# Fitting a minibinder to a bacterial PilT-like protein

The binder covers a patch of a bacterial PilT-like protein formed by two helices and their adjoining loops. This surface mixes aromatic and aliphatic side chains with polar and charged ones.

Target sequence: MNLLLDTHVFLWLRLTPDKISPKILDAYYDINNEVFLSMASIWEIQIKFQLGKLELSLPLNQLIQEQRINNGLLILPIETDHIYALNELPRHHNDPFDRMILAQAKLENLHLVSADTVFSHYDVDLIW

Starting binder, 64 residues: NEESGGESEEEREKREELMDMYRMQLQKAKRFLKQEGVSEEEAAAAREAMAEITAKLEELEANQ

The predicted pose of the binder on its target:
Amino acid sequence: MNLLLDTHVFLWLRLTPDKISPKILDAYYDINNEVFLSMASIWEIQIKFQLGKLELSLPLNQLIQEQRINNGLLILPIETDHIYALNELPRHHNDPFDRMILAQAKLENLHLVSADTVFSHYDVDLIW
Amino acid sequence: NEESGGESEEEREKREELMDMYRMQLQKAKRFLKQEGVSEEEAAAAREAMAEITAKLEELEANQ
């Protein structure tokens, strides 16, 4: 499976994995799955960290490098087509980072991994 | 002897799950090193990570 993590799931996997079900943990560690994190999520984490709304155990660049090496994390860049795909999203919520992640998941045919039930209102493959 | 000290079934199960996680991480780090475009700095970090993972696996295996 090709998985796209939302921002909270990424943070939970690294910082508090006991908040994640065994099903999701198994999918994350499975060598046969490809796991992506959007640049939108990295940007969101950086913003929250600078606002004092998020604490990190390591500098963000070291956290990302650790996950790329140890867990095979792939970084999904934002392409212009992802931005244009925002025009096709219904307005069920307003979070610009979540909307970018949704657009990427739809356009790239990725399984979105998220606990947020608002995503169930979108035509996206949602896993939780 | 690994049962000396009263390891519970729950503790053994958690240890085995942790070992499986480290085995998967080791495979992923090896895969990272084989990618095109890996810088010398990234390769050094990956080799260091592999050494740390291997040491943790050996420690857990010695406790069986």
């Amino acid at each position: 499976m090709n998985l796209l993590l939302d921002t909270h799931v990424f943070l939970w996997l690294r910082l508090t994995p006991d908040k994640i079900s065994p099903k999701i943990l198994d999918a994350y560690y499975d060598i046969n799955n490809e796991v992506f994190l959007s640049m939108a999520s990295i940007w969101e984490i950086q913003i929250k960290f600078q606002l004092g709304k998020l604490e990190l155990s390591l500098p963000l660049n070291q956290l990302i490098q650790e996950q790329r090496i140890n867990n095979g994390l792939l970084i999904l860049p934002i392409e212009t087509d992802h931005i244009y795909a925002l025009n096709e999203l219904p307005r069920h919520h307003n979070d610009p980072f979540d909307r970018m992640i949704l657009a990427q998941a739809k356009l790239e045919n990725l399984h979105l991994v998220s606990a947020d039930t608002v995503f169930s209102h979108y035509d996206v493959d949602l896993i939780w | 002897n690994e049962e000396s000290g009263g390891e519970s079934e729950e503790e053994r199960e958690k240890r085995e799950e942790l070992m499986d996680m480290y085995r998967m991480q080791l495979q992923k780090a090896k895969r990272f090193l084989k990618q095109e475009g890996v810088s010398e700095e990234e390769a050094a970090a990956a080799r260091e990570a592999m050494a740390e993972i291997t040491a943790k696996l050996e420690e857990l295996e010695a406790n069986q």

All structures and outcomes here are computed predictions, with nothing measured in the laboratory. Each step edits the current lead, the best design so far, and is judged against it.

## Step 1

Problem: What does E42D do in the binder's second helix?

Solution: It is predicted to be damaging. Glu42 forms a salt bridge with target Arg68, and the variant has no reliable placement. Aspartate keeps the charge but may lack the reach.

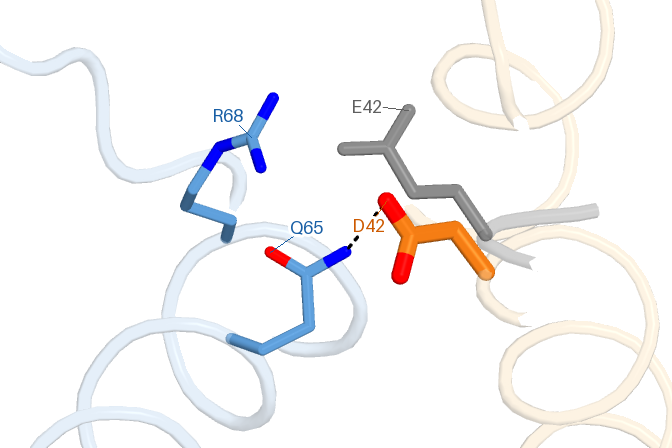
E42D near target Gln65 and Arg68, with the old side chain gray, the new one orange and target residues blue. Dashes in these pictures mark polar contacts in a single prediction; the text follows the consensus of the predictions, so the two can differ.

## Step 2

Problem: How does E17W fare in the binder's first helix?

Solution: Predicted to be advantageous, it joins the current lead. Glu17 has no lasting contact, whereas Trp17 packs against target Tyr29 and hydrogen-bonds to Asp26. The indole's broad face and NH donor seem well matched to these neighbours.

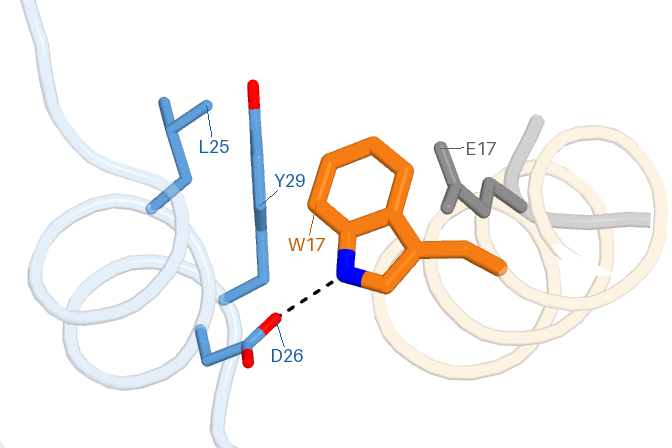
E17W with target Leu25, Asp26 and Tyr29.

## Step 3

Problem: What follows from Q25S with A49K?

Solution: The pair is predicted to be severely damaging. Binder Gln25 rests against target Asn70 and hydrogen-bonds to Asn71, while binder Ala49 grazes target Ile69 and Asn70. The variant's position is uncertain. Serine may be too short or lysine too bulky, but their effects cannot be separated.

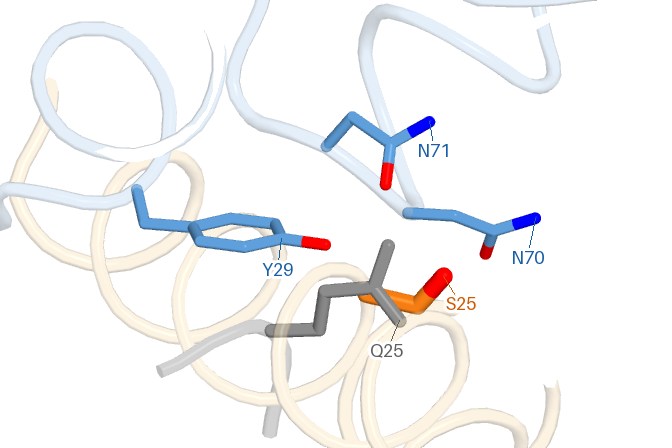
Q25S with target Tyr29, Asn70 and Asn71.

## Step 4

Problem: How do F32Y and I53L fare together?

Solution: They are predicted to be damaging. Tyr32 keeps phenylalanine's packing against target Arg68 and Ile69 and adds a hydrogen bond to Gln65. Either residue at binder position 53 only brushes target Asn70. Binder Gln25 gains contact with target Tyr29, but the binder-to-target contacts Met24–Asp30, Glu42–Arg68 and Ala46–Ile69 disappear, perhaps outweighing the gains.

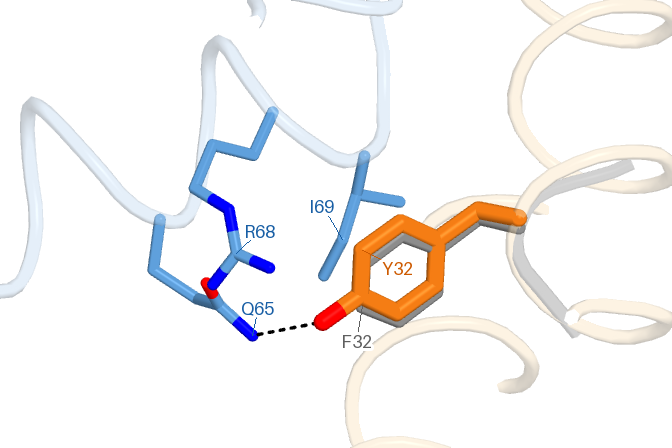
F32Y with target Gln65, Arg68 and Ile69.

## Step 5

Problem: What is the effect of K28H in the binder's first helix?

Solution: This edit is predicted to be advantageous and is carried forward. Lys28 hydrogen-bonds to the target backbone at Tyr28, Tyr29 and Asn71, and lies against Ile31 and Asn71. His28 keeps that packing and the Asn71 bond while also covering target Asn70 and Gly72. Binder Gln27 now meets target Ile31. The ring's snug fit may repay the lost hydrogen bonds.

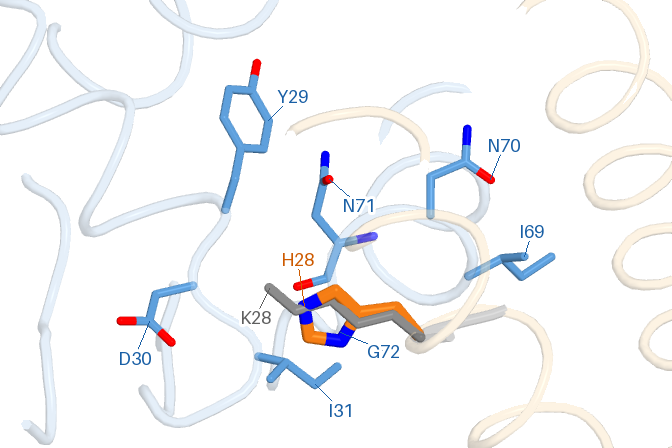
K28H with target Tyr29 through Ile31 and Ile69 through Gly72.

## Step 6

Problem: What happens with R31E and A45I?

Solution: The combination is predicted to be highly damaging. Binder Arg31 lies against target Ile31 and hydrogen-bonds to its backbone, while binder Ala45 skims target Gln65 and Ile69. No dependable complex emerges. Glutamate cannot donate arginine's hydrogen bond, though either edit could be responsible here.

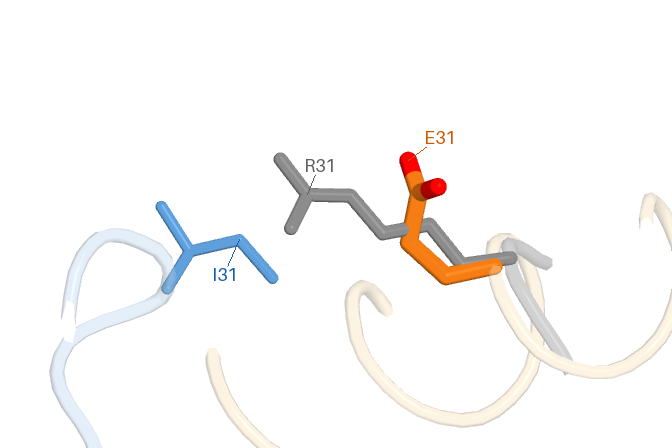
R31E near target Ile31, with the variant overlaid on the earlier design's pose.

## Step 7

Problem: What does Q25Y do?

Solution: Tyrosine is predicted to be very damaging here. Binder Gln25 fits against target Asn70 and bonds to Asn71, whereas the variant cannot be placed with confidence. A rigid ring probably cannot mimic the flexible amide.

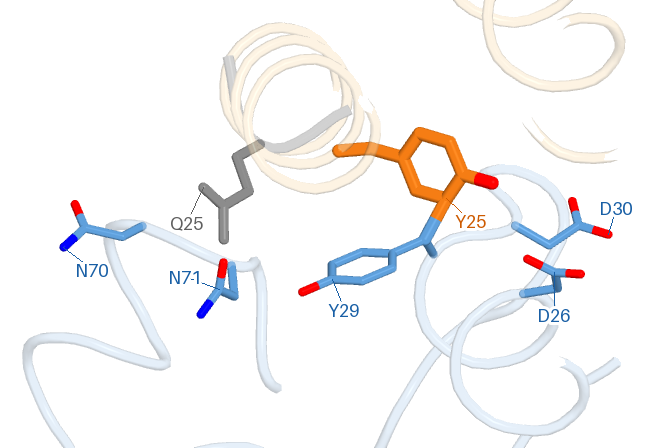
Q25Y with target Asp26, Tyr29, Asp30, Asn70 and Asn71.

## Step 8

Problem: How does the design respond to Q25W with H28L?

Solution: Together they are predicted to be severely damaging. Binder Gln25 and His28 both hydrogen-bond to target Asn71, and replacing them leaves the binding mode unresolved. Tryptophan may crowd the site and leucine's side chain cannot hydrogen-bond, but neither edit is isolated.

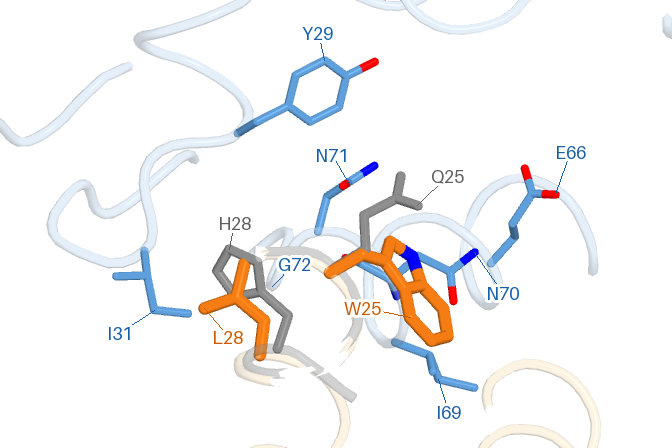
H28L and Q25W overlaid on the earlier design's pose, near target residues including Tyr29, Ile31, Asn70 and Asn71.

## Step 9

Problem: What comes of M21V with M24K in the binder's first helix?

Solution: The pair is predicted to be advantageous, and both enter the current lead. Both methionines contact target Tyr29, with Met24 also reaching target Ile31. Val21 and Lys24 keep only the Tyr29 packing. The contacts do not explain the gain, and neither edit can be credited alone.

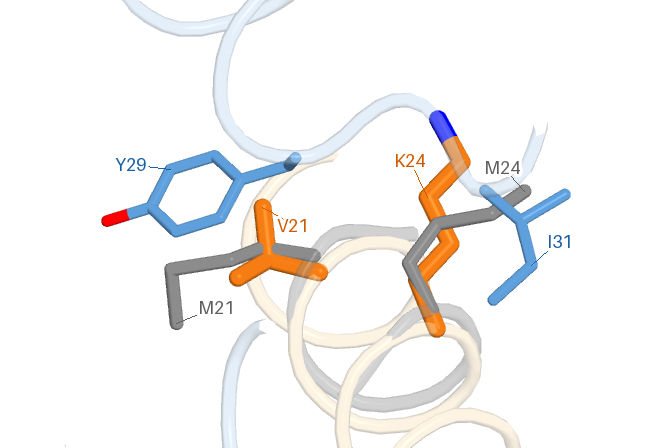
M24K and M21V with target Tyr29 and Ile31.

## Step 10

Problem: How does A46M fare in the binder's second helix?

Solution: It is predicted to be strongly damaging. Ala46 sits against target Ile69, and the variant finds no convincing placement. The space probably fits a methyl group but not methionine's longer chain.

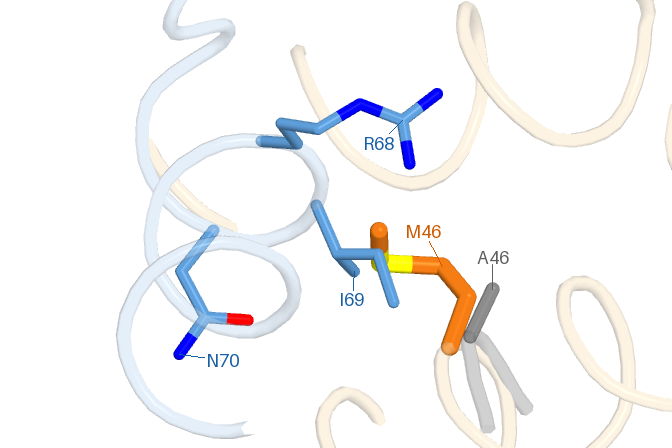
A46M overlaid on the earlier design's pose, near target Arg68, Ile69 and Asn70.

## Step 11

Problem: What does R31E do alone?

Solution: By itself, it is predicted to be highly damaging. Arg31's packing and backbone hydrogen bond with target Ile31 vanish, and Glu31 makes no consistent contact. Arginine's length and donor groups appear important, and losing them could suffice to explain step 6.

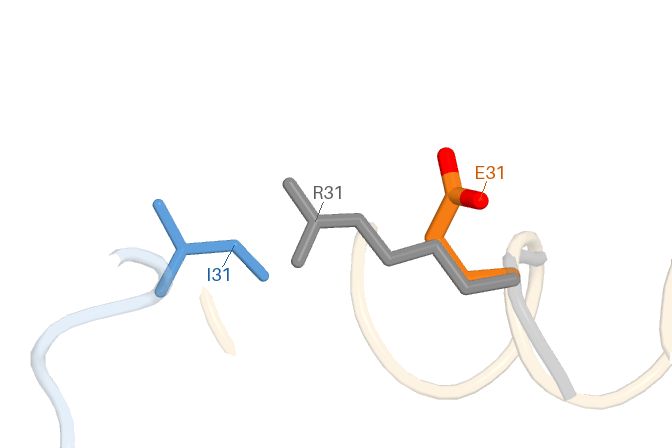
R31E with target Ile31.

## Step 12

Problem: What is the effect of E42R?

Solution: The charge reversal is predicted to be severely damaging. It removes the binder's salt-bridge partner for target Arg68, and the complex becomes uncertain. Repulsion between the arginines is a plausible cause.

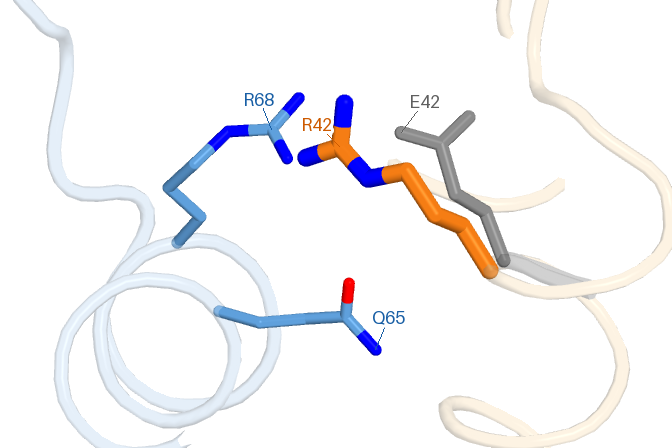
E42R overlaid on the earlier design's pose, near target Gln65 and Arg68.

## Step 13

Problem: What happens when E42K accompanies A45L?

Solution: This pairing is predicted to be very damaging. Lysine replaces the glutamate paired with target Arg68, while leucine adds bulk where alanine hardly meets target Gln65 and Ile69. No trustworthy arrangement results. Charge repulsion would agree with step 12, though leucine may contribute.

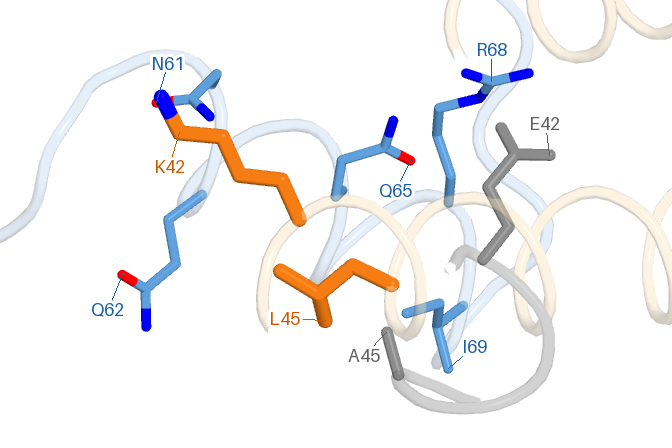
A45L and E42K with target Asn61, Gln62, Gln65, Arg68 and Ile69.

## Step 14

Problem: What does H28K, restoring the starting residue, do?

Solution: The reversal is predicted to be damaging. Lys28 adds a hydrogen bond to the backbone of target Tyr28 but gives up histidine's packing against Asn70 and Gly72. Target Ile31 gains packing from binder Lys24 and loses it from Arg31. As in step 5, fit seems to outweigh extra hydrogen bonding.

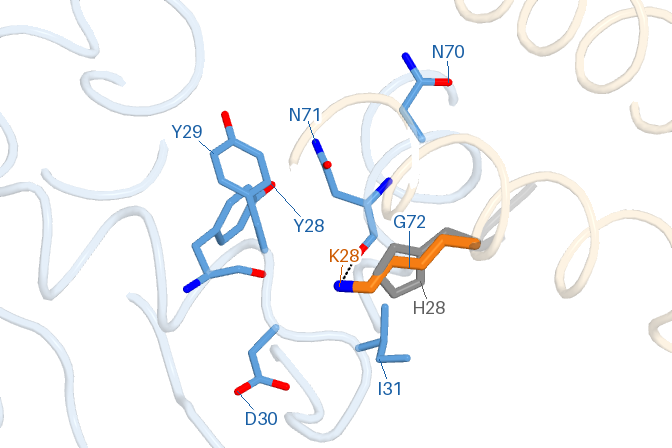
H28K with target Tyr28 through Ile31 and Asn70 through Gly72.

## Step 15

Problem: How does A45N fare in the binder's second helix?

Solution: It is predicted to be tolerated, with no clear change, so the current lead stays. Ala45 lightly touches target Gln65 and Ile69, and Asn45 only brushes Ile69, suggesting a position at the interface's rim.

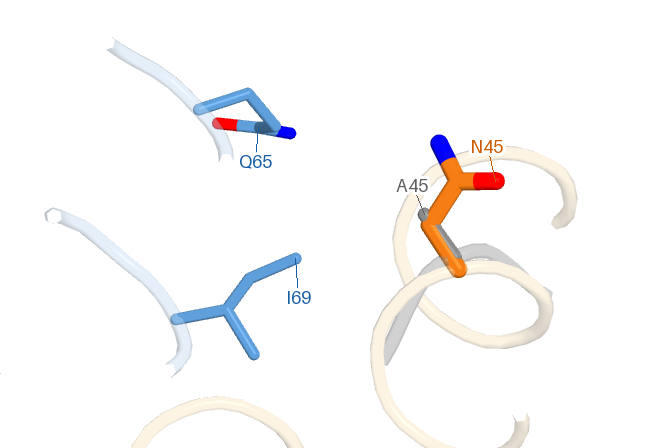
A45N with target Gln65 and Ile69.

## Step 16

Problem: What follows from A45S?

Solution: Serine is predicted to be tolerated but essentially neutral, and alanine is retained. Of alanine's glancing contacts, Ser45 keeps only the one with target Ile69. Its hydroxyl appears to add nothing.

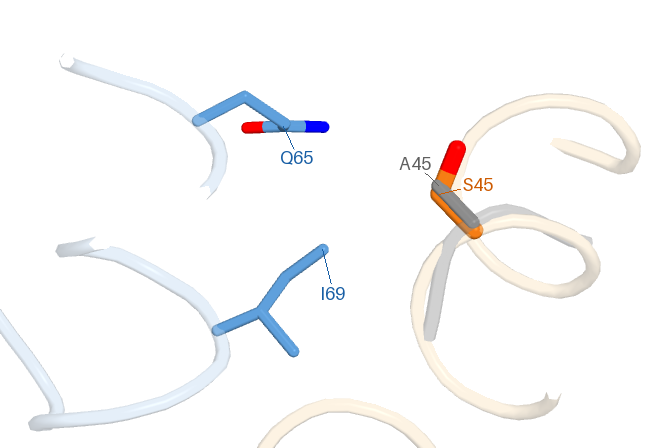
A45S with target Gln65 and Ile69.

## What this target wants

The best design overall carries E17W, M21V, M24K and K28H. It ranks far above the start, and its interface is predicted with confidence.

Final binder: NEESGGESEEEREKREWLMDVYRKQLQHAKRFLKQEGVSEEEAAAAREAMAEITAKLEELEANQ

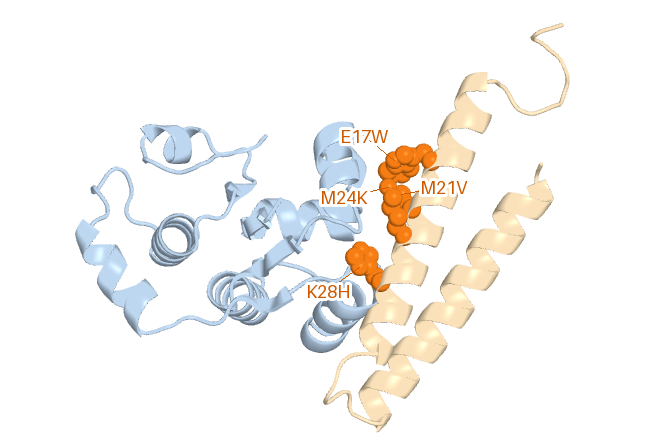
The final complex, with the target pale blue, the binder pale orange and side chains that differ from the start as orange spheres.

On the binder's first helix, the predictions favor side chains that both pack and hydrogen-bond. Trp17 does so at target Leu25, Asp26 and Tyr29, Gln25 at target Asn70 and Asn71, His28 between target Ile31 and Asn70 through Gly72, and Arg31 at target Ile31. Binder Val21 and Lys24, favored as a pair, cover target Tyr29.

Around target Arg68 and Ile69, the favored binder offers the aromatic ring of Phe32, a backbone hydrogen bond from Ala29, a long acidic side chain at 42 and a small one at 46. Binder position 45 accepts alanine, serine or asparagine.

The predictions argue against reversing the binder's charge at 31 or 42, shortening the acid at 42, or adding bulk at 25 or 46. They also caution against gaining a hydrogen bond at the expense of existing packing.